# Reshaping a nanobody against the molybdopterin synthase sulfur carrier subunit

The target is the molybdopterin synthase sulfur carrier subunit from an Acidobacteriota bacterium.

Target sequence: MGPARRWPAAGRLRQGRGGGQGAGQGALKLTFRIPGPLLSFTGGRTVVDAEAEASTVAEALDQLWRLYPGLRDRVLTEQGQVRPHVNVFVGPDSIRDTGGLSTPLEGRVEIAIIPAVSGGVAPGRDG

Starting nanobody, numbered sequentially rather than by an antibody scheme: QVQLQESGGGLVQAGGSLRLSCAASGNTSSLELMGWYRQAPGKEREFVAAIYRDGFTLYADSVKGRFTISRDNAKNTVYLQMNSLKPEDTAVYYCASIDDGYWGQGTQVTVSS

Backbone model:
């Protein structure tokens, strides 16, 4: 059983970090790509199109949480950070390399949520 | 039940190229998101690249511009073209059906200086 099928249980949604600056110009067109383990939270939708006033990844994801509240705990920790076993991409770029949840956005944005694999040095077993 | 079989690994000098292949067999009707991960000794397995059935691709920053993922849906095969290889690319490379959580056995890539 690989880590990609196992999506860790999440804590409660305690911090709605919705708050980037509200200084954005009109709405961004957002496309979210949802991985298989999370499709039960979107009713089976692998692609979710939305529009939101957002200037950062955090603000864009706030729109996703409004549409599908169950997703937030699966992607973010209770502290509002992306879980270590989750990758978030803006287009082709992992946000780990572009500023995390503060990654700036403009124009049309595709945001993909991908399971990361944590294994390696831990004494546990994969598969 | 999906079985994934990697091939194409080996020893190559820095600056060289390798092409990995991953053939999927079994119940392949649901291979929406396929990809590659890698694990160097003593390190966590890390994401390398992924490709959706519709061809949309994702890359880790450390490989962007050097690696290209592609797929042939008719053959249920995913490829990783690795160019400009560096010693830090040395790892076991694992093919994954990311949505389904299936993994291959891995193929060793060793890049010598």
């Amino acid at each position: 059983m690989g880590p990609a099928r196992r999506w860790p249980a999440a804590g409660r949604l305690r911090q709605g970090r919705g708050g980037g600056q509200g200084a954005g110009q009109g709405a961004l067109k957002l496309t979210f790509r949802i991985p298989g383990p999370l499709l039960s939270f979107t009713g089976g939708r692998t692609v979710v199109d939305a529009e939101a006033e957002a200037s950062t990844v955090a603000e864009a994801l706030d729109q996703l949480w409004r549409l599908y509240p169950g997703l937030r705990d699966r992607v973010l920790t209770e502290q509002g950070q992306v879980r270590p076993h989750v990758n978030v991409f803006v287009g082709p770029d992992s946000i780990r390399d572009t500023g995390g949840l503060s990654t700036p956005l403009e124009g049309r944005v595709e945001i993909a949520i991908i399971p990361a694999v944590s294994g390696g040095v831990a004494p546990g077993r994969d598969g | 039940q999906v079985q994934l079989q990697e091939s194409g690994g080996g020893l190559v000098q820095a600056g060289g190229s390798l092409r990995l292949s991953c053939a999927a067999s079994g119940n392949t009707s649901s291979l929406e998101l396929m990809g590659w991960y890698r694990q160097a000794p003593g390190k966590e397995r890390e994401f390398v690249a992924a490709i959706y059935r519709d061809g949309f691709t994702l890359y880790a920053d450390s490989v962007k511009g050097r690696f290209t993922i592609s797929r042939d849906n008719a053959k249920n095969t995913v490829y990783l073209q690795m160019n400009s290889l560096k010693p830090e690319d040395t790892a076991v490379y694992y093919c994954a059906s990311i949505d389904d959580g299936y993994w291959g056995q891995g193929t060793q890539v060793t890049v010598s200086s």

All structures and outcomes here are computed predictions, not measurements, and real binding may differ.

## The CDR loops and the hydrophobic patch around target F89 and I114

The first mutant combines L33→F in CDR1, Y59→T in CDR2 and D100→W in CDR3. In the starting nanobody, L33 grazes target I114, Y59 lightly touches target F89 and P92, and D100 has no steady partner. The modelled interaction gets weaker than that of the parent, meaning the best design so far, so the mutant is dropped. No reliable binding pose emerges, and none of the substitutions can be singled out as the cause.

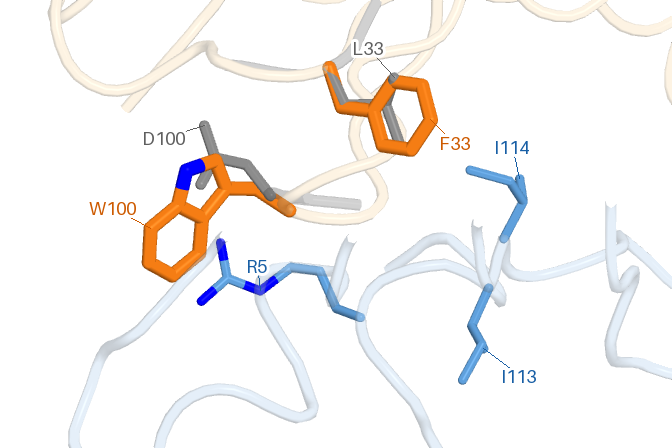
D100→W and L33→F are laid onto the parent's pose, with old side chains in gray, new ones in orange, and target R5, I113 and I114 in blue. In every panel, a dashed line is a polar contact in that particular model; only those that persist from model to model count as bonds in the text.

Next come D54→V, F56→Y and D99→E. The parent's D54 forms a salt bridge with target R33, F56 rests against target R33, G91 and E110, and D99 hydrogen-bonds to the backbone of target G36. This set weakens the modelled interaction and leaves the pose uncertain. Valine cannot keep the salt bridge, which may contribute, though the added hydroxyl and longer acid could also matter.

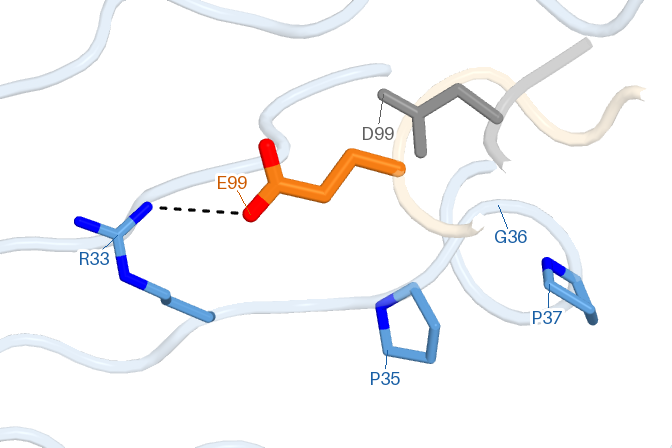
D99→E is shown with target R33, P35, G36 and P37.

Another mutant joins F56→Y to L58→F and D99→Y. Besides the residues facing target R33 and G36, this alters a CDR2 leucine that lies on the hydrophobic patch of target F89, A112 and I114. The modelled interaction is weaker, with no dependable placement of the nanobody. Perhaps the interface lacks room for so much aromatic bulk.

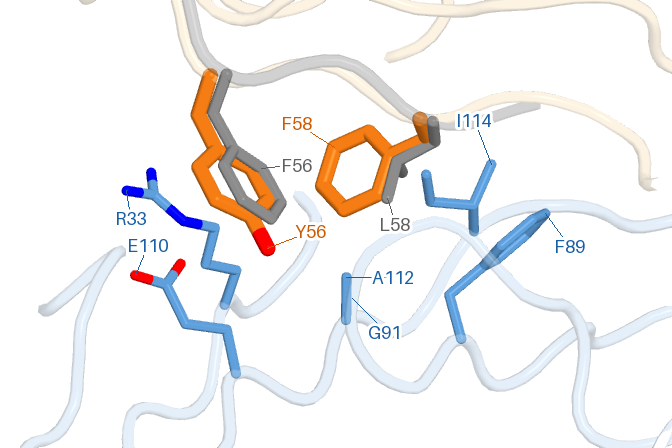
L58→F and F56→Y appear among target R33, F89, G91, E110, A112 and I114.

L58→V shortens that same leucine, while G101→D replaces a CDR3 glycine that only brushes target M1, G2 and A4. The modelled interaction gets stronger, and this mutant becomes the parent. The nanobody shifts: V58 keeps target F89 but trades target A112 and I114 for P92, D101 skims target A122 and P123, and framework R45 leaves target V117. A smaller side chain at 58 may let CDR2 settle more comfortably, although its effect cannot be separated from that of D101.

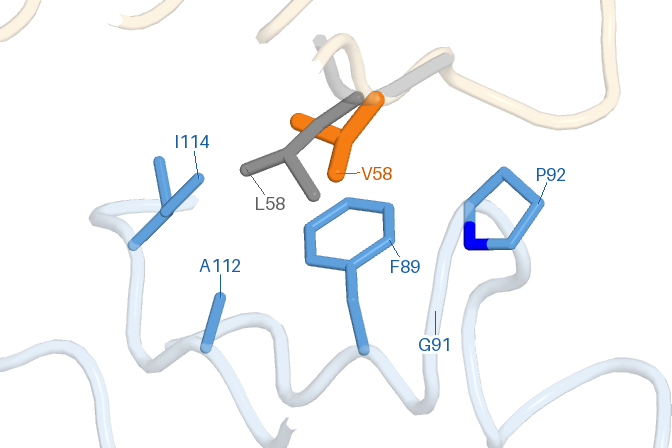
L58→V is shown beside target F89, G91, P92, A112 and I114.

On this parent, Y52→M and F56→L in CDR2 are combined with D100→Q. Both aromatic rings lean on target R33, F56 also meets target G91, and D100 still lacks a regular contact. The modelled interaction becomes much stronger, and all three substitutions are carried forward.

M52 stays against target R33, L56 lies on target G91 and P92, and Q100 just reaches target T46. The pose moves again. Framework E44 now contacts target V117 and forms a salt bridge with target R125, while the backbones of binder R45 and target S118 hydrogen-bond. In exchange, the salt bridges from D54 to target R33 and from K64 to target D93 disappear, as does the packing of D61 against target D97. Slimmer, flexible side chains may allow a better overall seating, but removing the charge at 100 could also help.

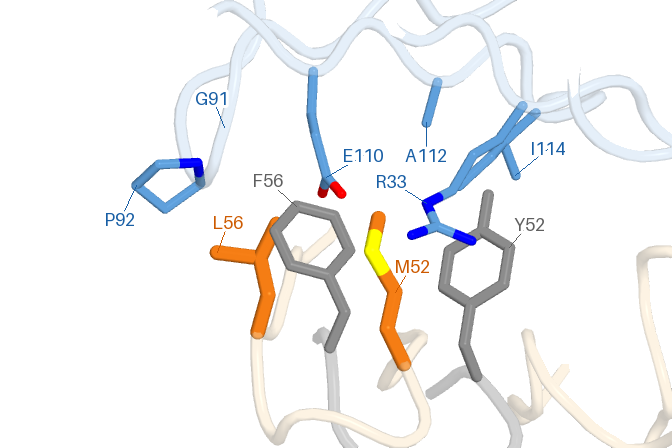
F56→L and Y52→M are drawn with target R33, G91, P92, E110, A112 and I114.

## CDR2 residues at the edge of the contact

T57→D and Y59→S change residues that make only glancing contact, with target P92 and F89 respectively. The result is a much weaker modelled interaction and no settled pose. Such faint contacts do not explain the loss; these residues may instead support the shape of the nanobody's own strand.

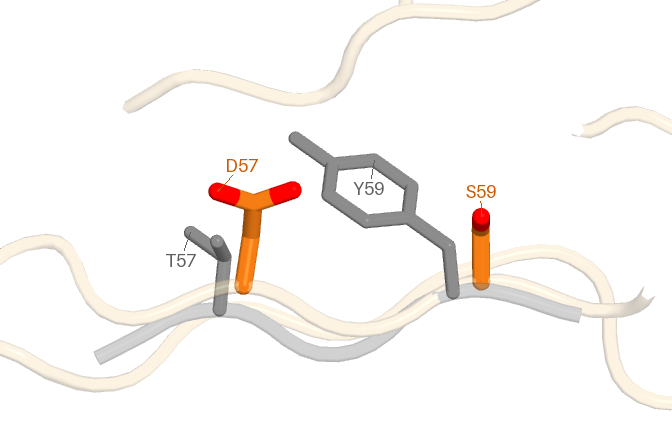
Y59→S and T57→D are shown with no target residue close enough to draw.

The next mutant carries A50→W, L56→F and Y59→F. In the parent, A50 sits just within reach of target I114, L56 covers target G91 and P92, and Y59 grazes target F89. The modelled interaction weakens sharply, and the nanobody cannot be placed with confidence. Crowding by the new rings at 50 and 56 is plausible, though the tyrosine hydroxyl is lost at the same time.

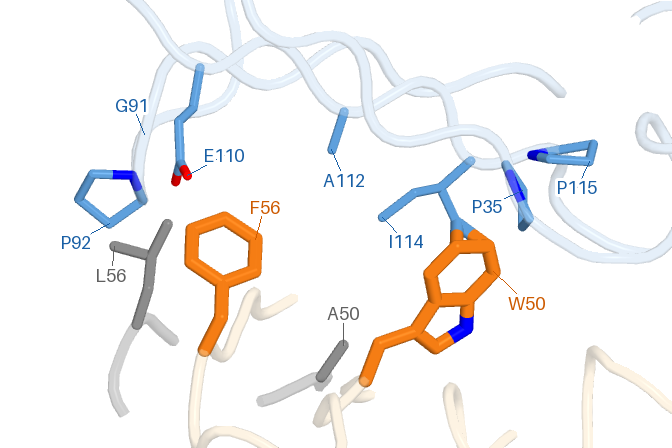
L56→F and A50→W appear with target P35, G91, P92, E110, A112, I114 and P115.

## Side chains facing target R33, G36 and the hydrophobic patch

I98→M alone alters a CDR3 residue whose side chain presses on target I114 and whose backbone hydrogen-bonds to that of target G36. The modelled interaction gets much weaker, with no trustworthy pose. Since methionine is also hydrophobic, shape probably matters here: the compact, β-branched isoleucine may hold the backbone in position for its hydrogen bond.

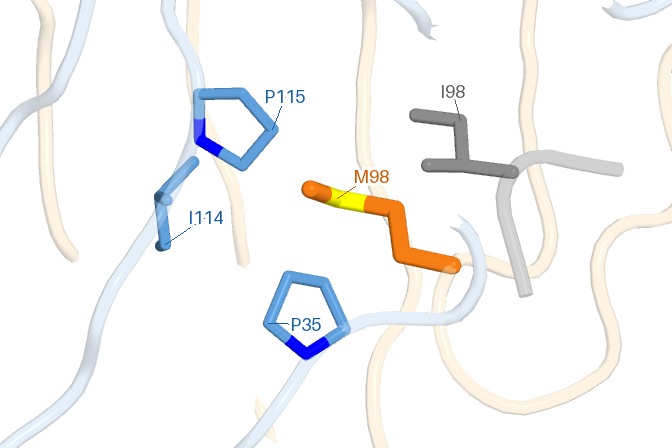
I98→M is shown next to target P35, I114 and P115.

In CDR1, E32→D removes one methylene from an acid that forms a salt bridge with target R33. This strengthens the modelled interaction, making the mutant the new parent. D32 keeps the salt bridge, and L56 gains contact with target E110. The shorter acid may hold the arginine with less flexibility, or let neighbouring CDR2 approach more closely.

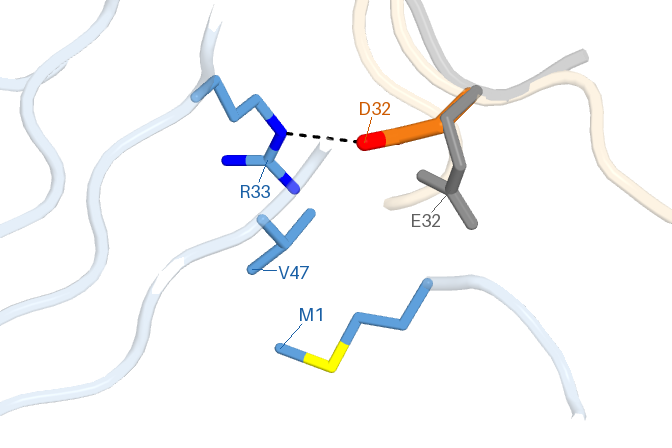
E32→D is drawn with target M1, R33 and V47.

V58→I adds one carbon to the valine lying against target F89 and P92. The modelled interaction comes out weaker. I58 retains target F89 but loses target P92, and L56 comes away from target P92 and E110. Even this small addition appears to lever the nearby part of CDR2 off the surface.

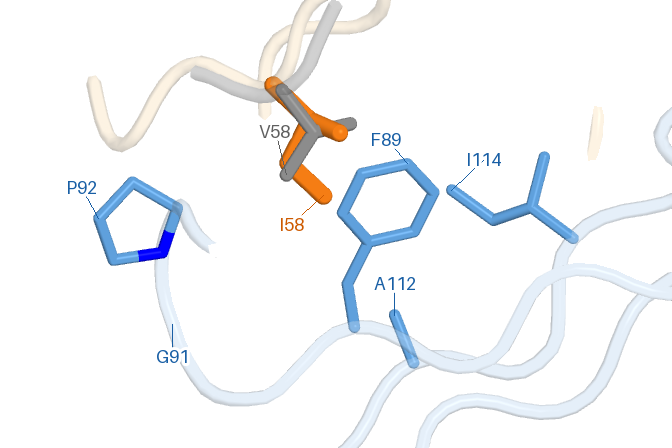
V58→I appears beside target F89, G91, P92, A112 and I114.

D99→W puts a large aromatic ring in place of the CDR3 aspartate, which in the current parent rests on target T46. A much weaker modelled interaction follows, and the pose is unresolved. The ring may be too large for this site, or the loop may depend on the short acid it replaces.

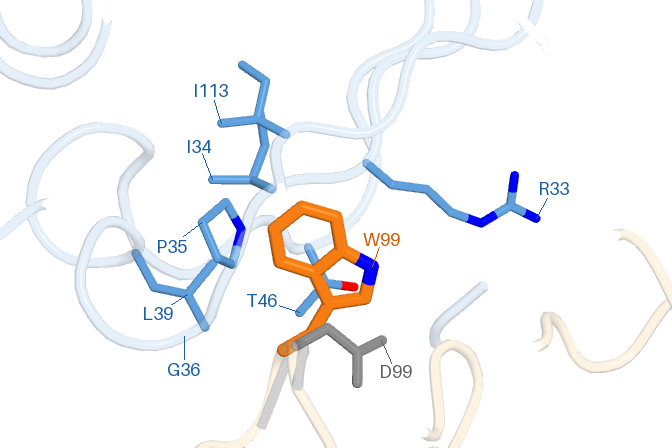
D99→W is laid onto the parent's pose among target R33, I34, P35, G36, L39, T46 and I113.

D99→N keeps the size of that residue against target T46 but removes its charge, and it comes with Y59→D, at the fringe of target F89. Together they greatly weaken the modelled interaction, leaving no convincing pose. The charge at 99 may matter, but this mutant cannot establish that, because every set that replaces Y59 has also fared worse.

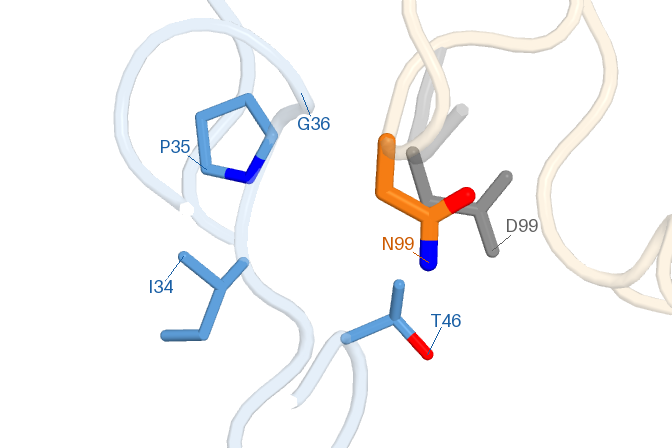
D99→N is overlaid on the parent's pose with target I34, P35, G36 and T46.

A50→V enlarges the CDR2 alanine that scarcely reaches target I114. The modelled interaction turns much weaker. V50 does pack against target I114, and binder L33 gains contact with target R33, but E44 loses its salt bridge to target R125. The extra bulk may tilt the nanobody, which would also fit the result with tryptophan here. A contact gained locally can come at a cost elsewhere.

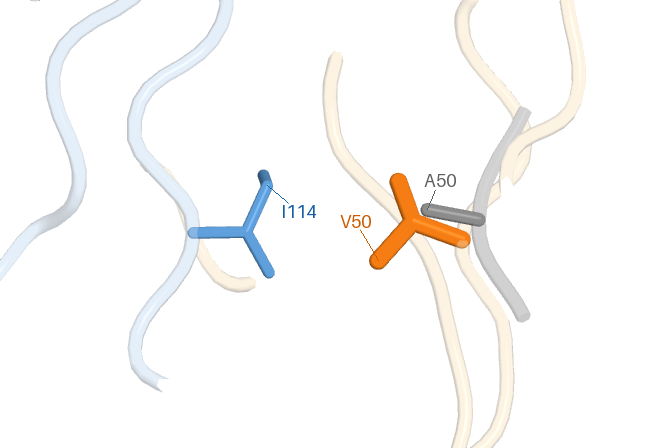
A50→V is shown with target I114.

M52→Q swaps the methionine lying along target R33 for a polar side chain of similar length. The modelled interaction is far weaker, and no clear pose is found. Methionine may suit the arginine's aliphatic stem and flat face, whereas an amide is costly to bury without hydrogen-bond partners.

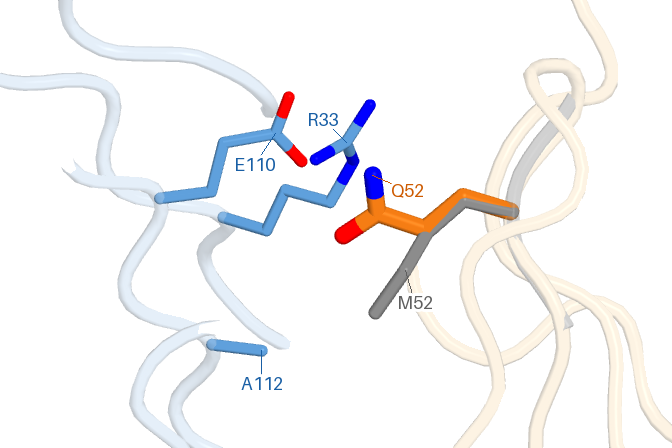
M52→Q is laid onto the parent's pose near target R33, E110 and A112.

L33→Y and I98→V enlarge one residue and shrink another, both of which bear on target I114; I98 also makes the backbone hydrogen bond to target G36. The pair makes the modelled interaction much weaker and the placement unreliable. The fit around target I114 is probably disturbed, though either substitution could be responsible.

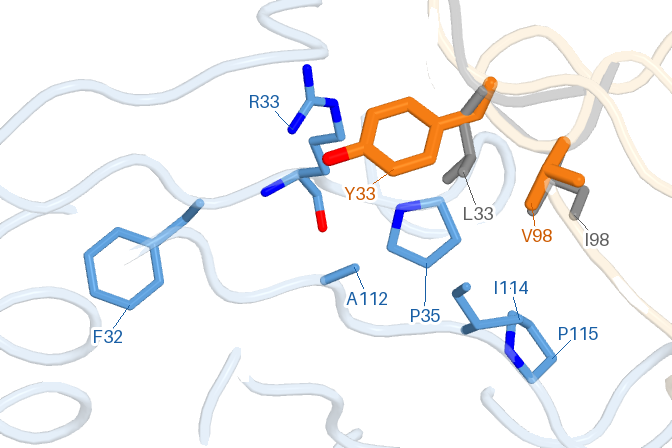
L33→Y and I98→V are overlaid on the parent's pose with target F32, R33, P35, A112, I114 and P115.

M52→Y and V58→L restore two starting residues, accompanied by T57→P. In the parent, M52 contacts target R33, T57 brushes target P92, and V58 sits on target F89 and P92. The modelled interaction weakens greatly. Y52 and P57 keep their predecessors' partners, while L58 exchanges target P92 for I114. Binder L33 loses target I114 and L56 loses target E110, although D54 also escapes the like charge of that glutamate. The larger side chains may displace their neighbours, and proline may strain the backbone.

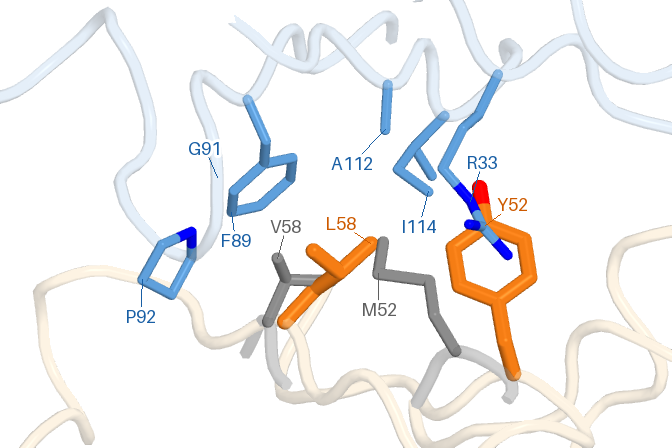
V58→L and M52→Y are shown with target R33, F89, G91, P92, A112 and I114.

## The interface as a whole

The best design carries E32→D, Y52→M, F56→L, L58→V, D100→Q and G101→D. Its modelled interaction is much stronger than that of the starting nanobody, and its interface is predicted with confidence.

Final sequence: QVQLQESGGGLVQAGGSLRLSCAASGNTSSLDLMGWYRQAPGKEREFVAAIMRDGLTVYADSVKGRFTISRDNAKNTVYLQMNSLKPEDTAVYYCASIDQDYWGQGTQVTVSS

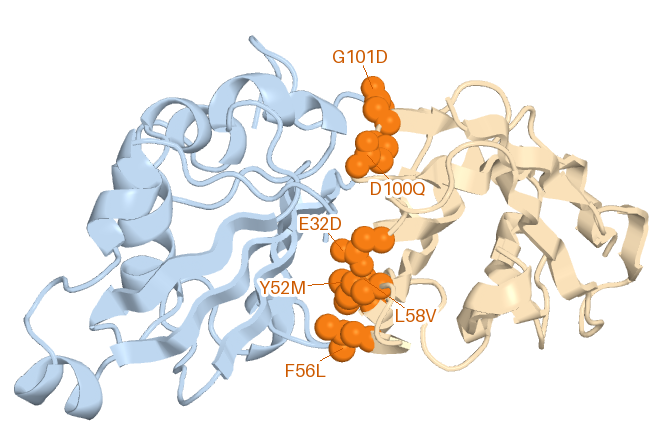
The whole final complex shows the target in pale blue and the nanobody in pale orange, with side chains that differ from the start as orange spheres.

Against this target, the predictions favor modestly sized, nonaromatic hydrophobic residues in the loops: methionine at 52 against target R33, leucine at 56 over target G91, P92 and E110, valine at 58 on target F89 and P92, and L33 and I98 around target I114. They also favor short acids, with D32 paired to target R33 and D99 beside target T46. Single substitutions support the choices at 32, 52, 58, 98 and 99. Those at 33 and 56 rest on combined changes, as do Q100 and D101, the latter ending up against target P37.

The framework carries the rest of the predicted interface. Y37, E44, R45 and F47, none of which is varied here, engage target residues P115 to S118 through packing and hydrogen bonds to the backbone. F47 also covers target F89 and I114, and E44 pairs with target R125.

The predictions disfavor enlarging A50 or V58, a polar amide at 52, methionine at 98 and tryptophan at 99. Less certainly, they argue against aromatic rings at 33 and 56 and against replacing Y59. Overall, they favor side chains that fit closely without adding bulk, so that loops and framework can meet the target together.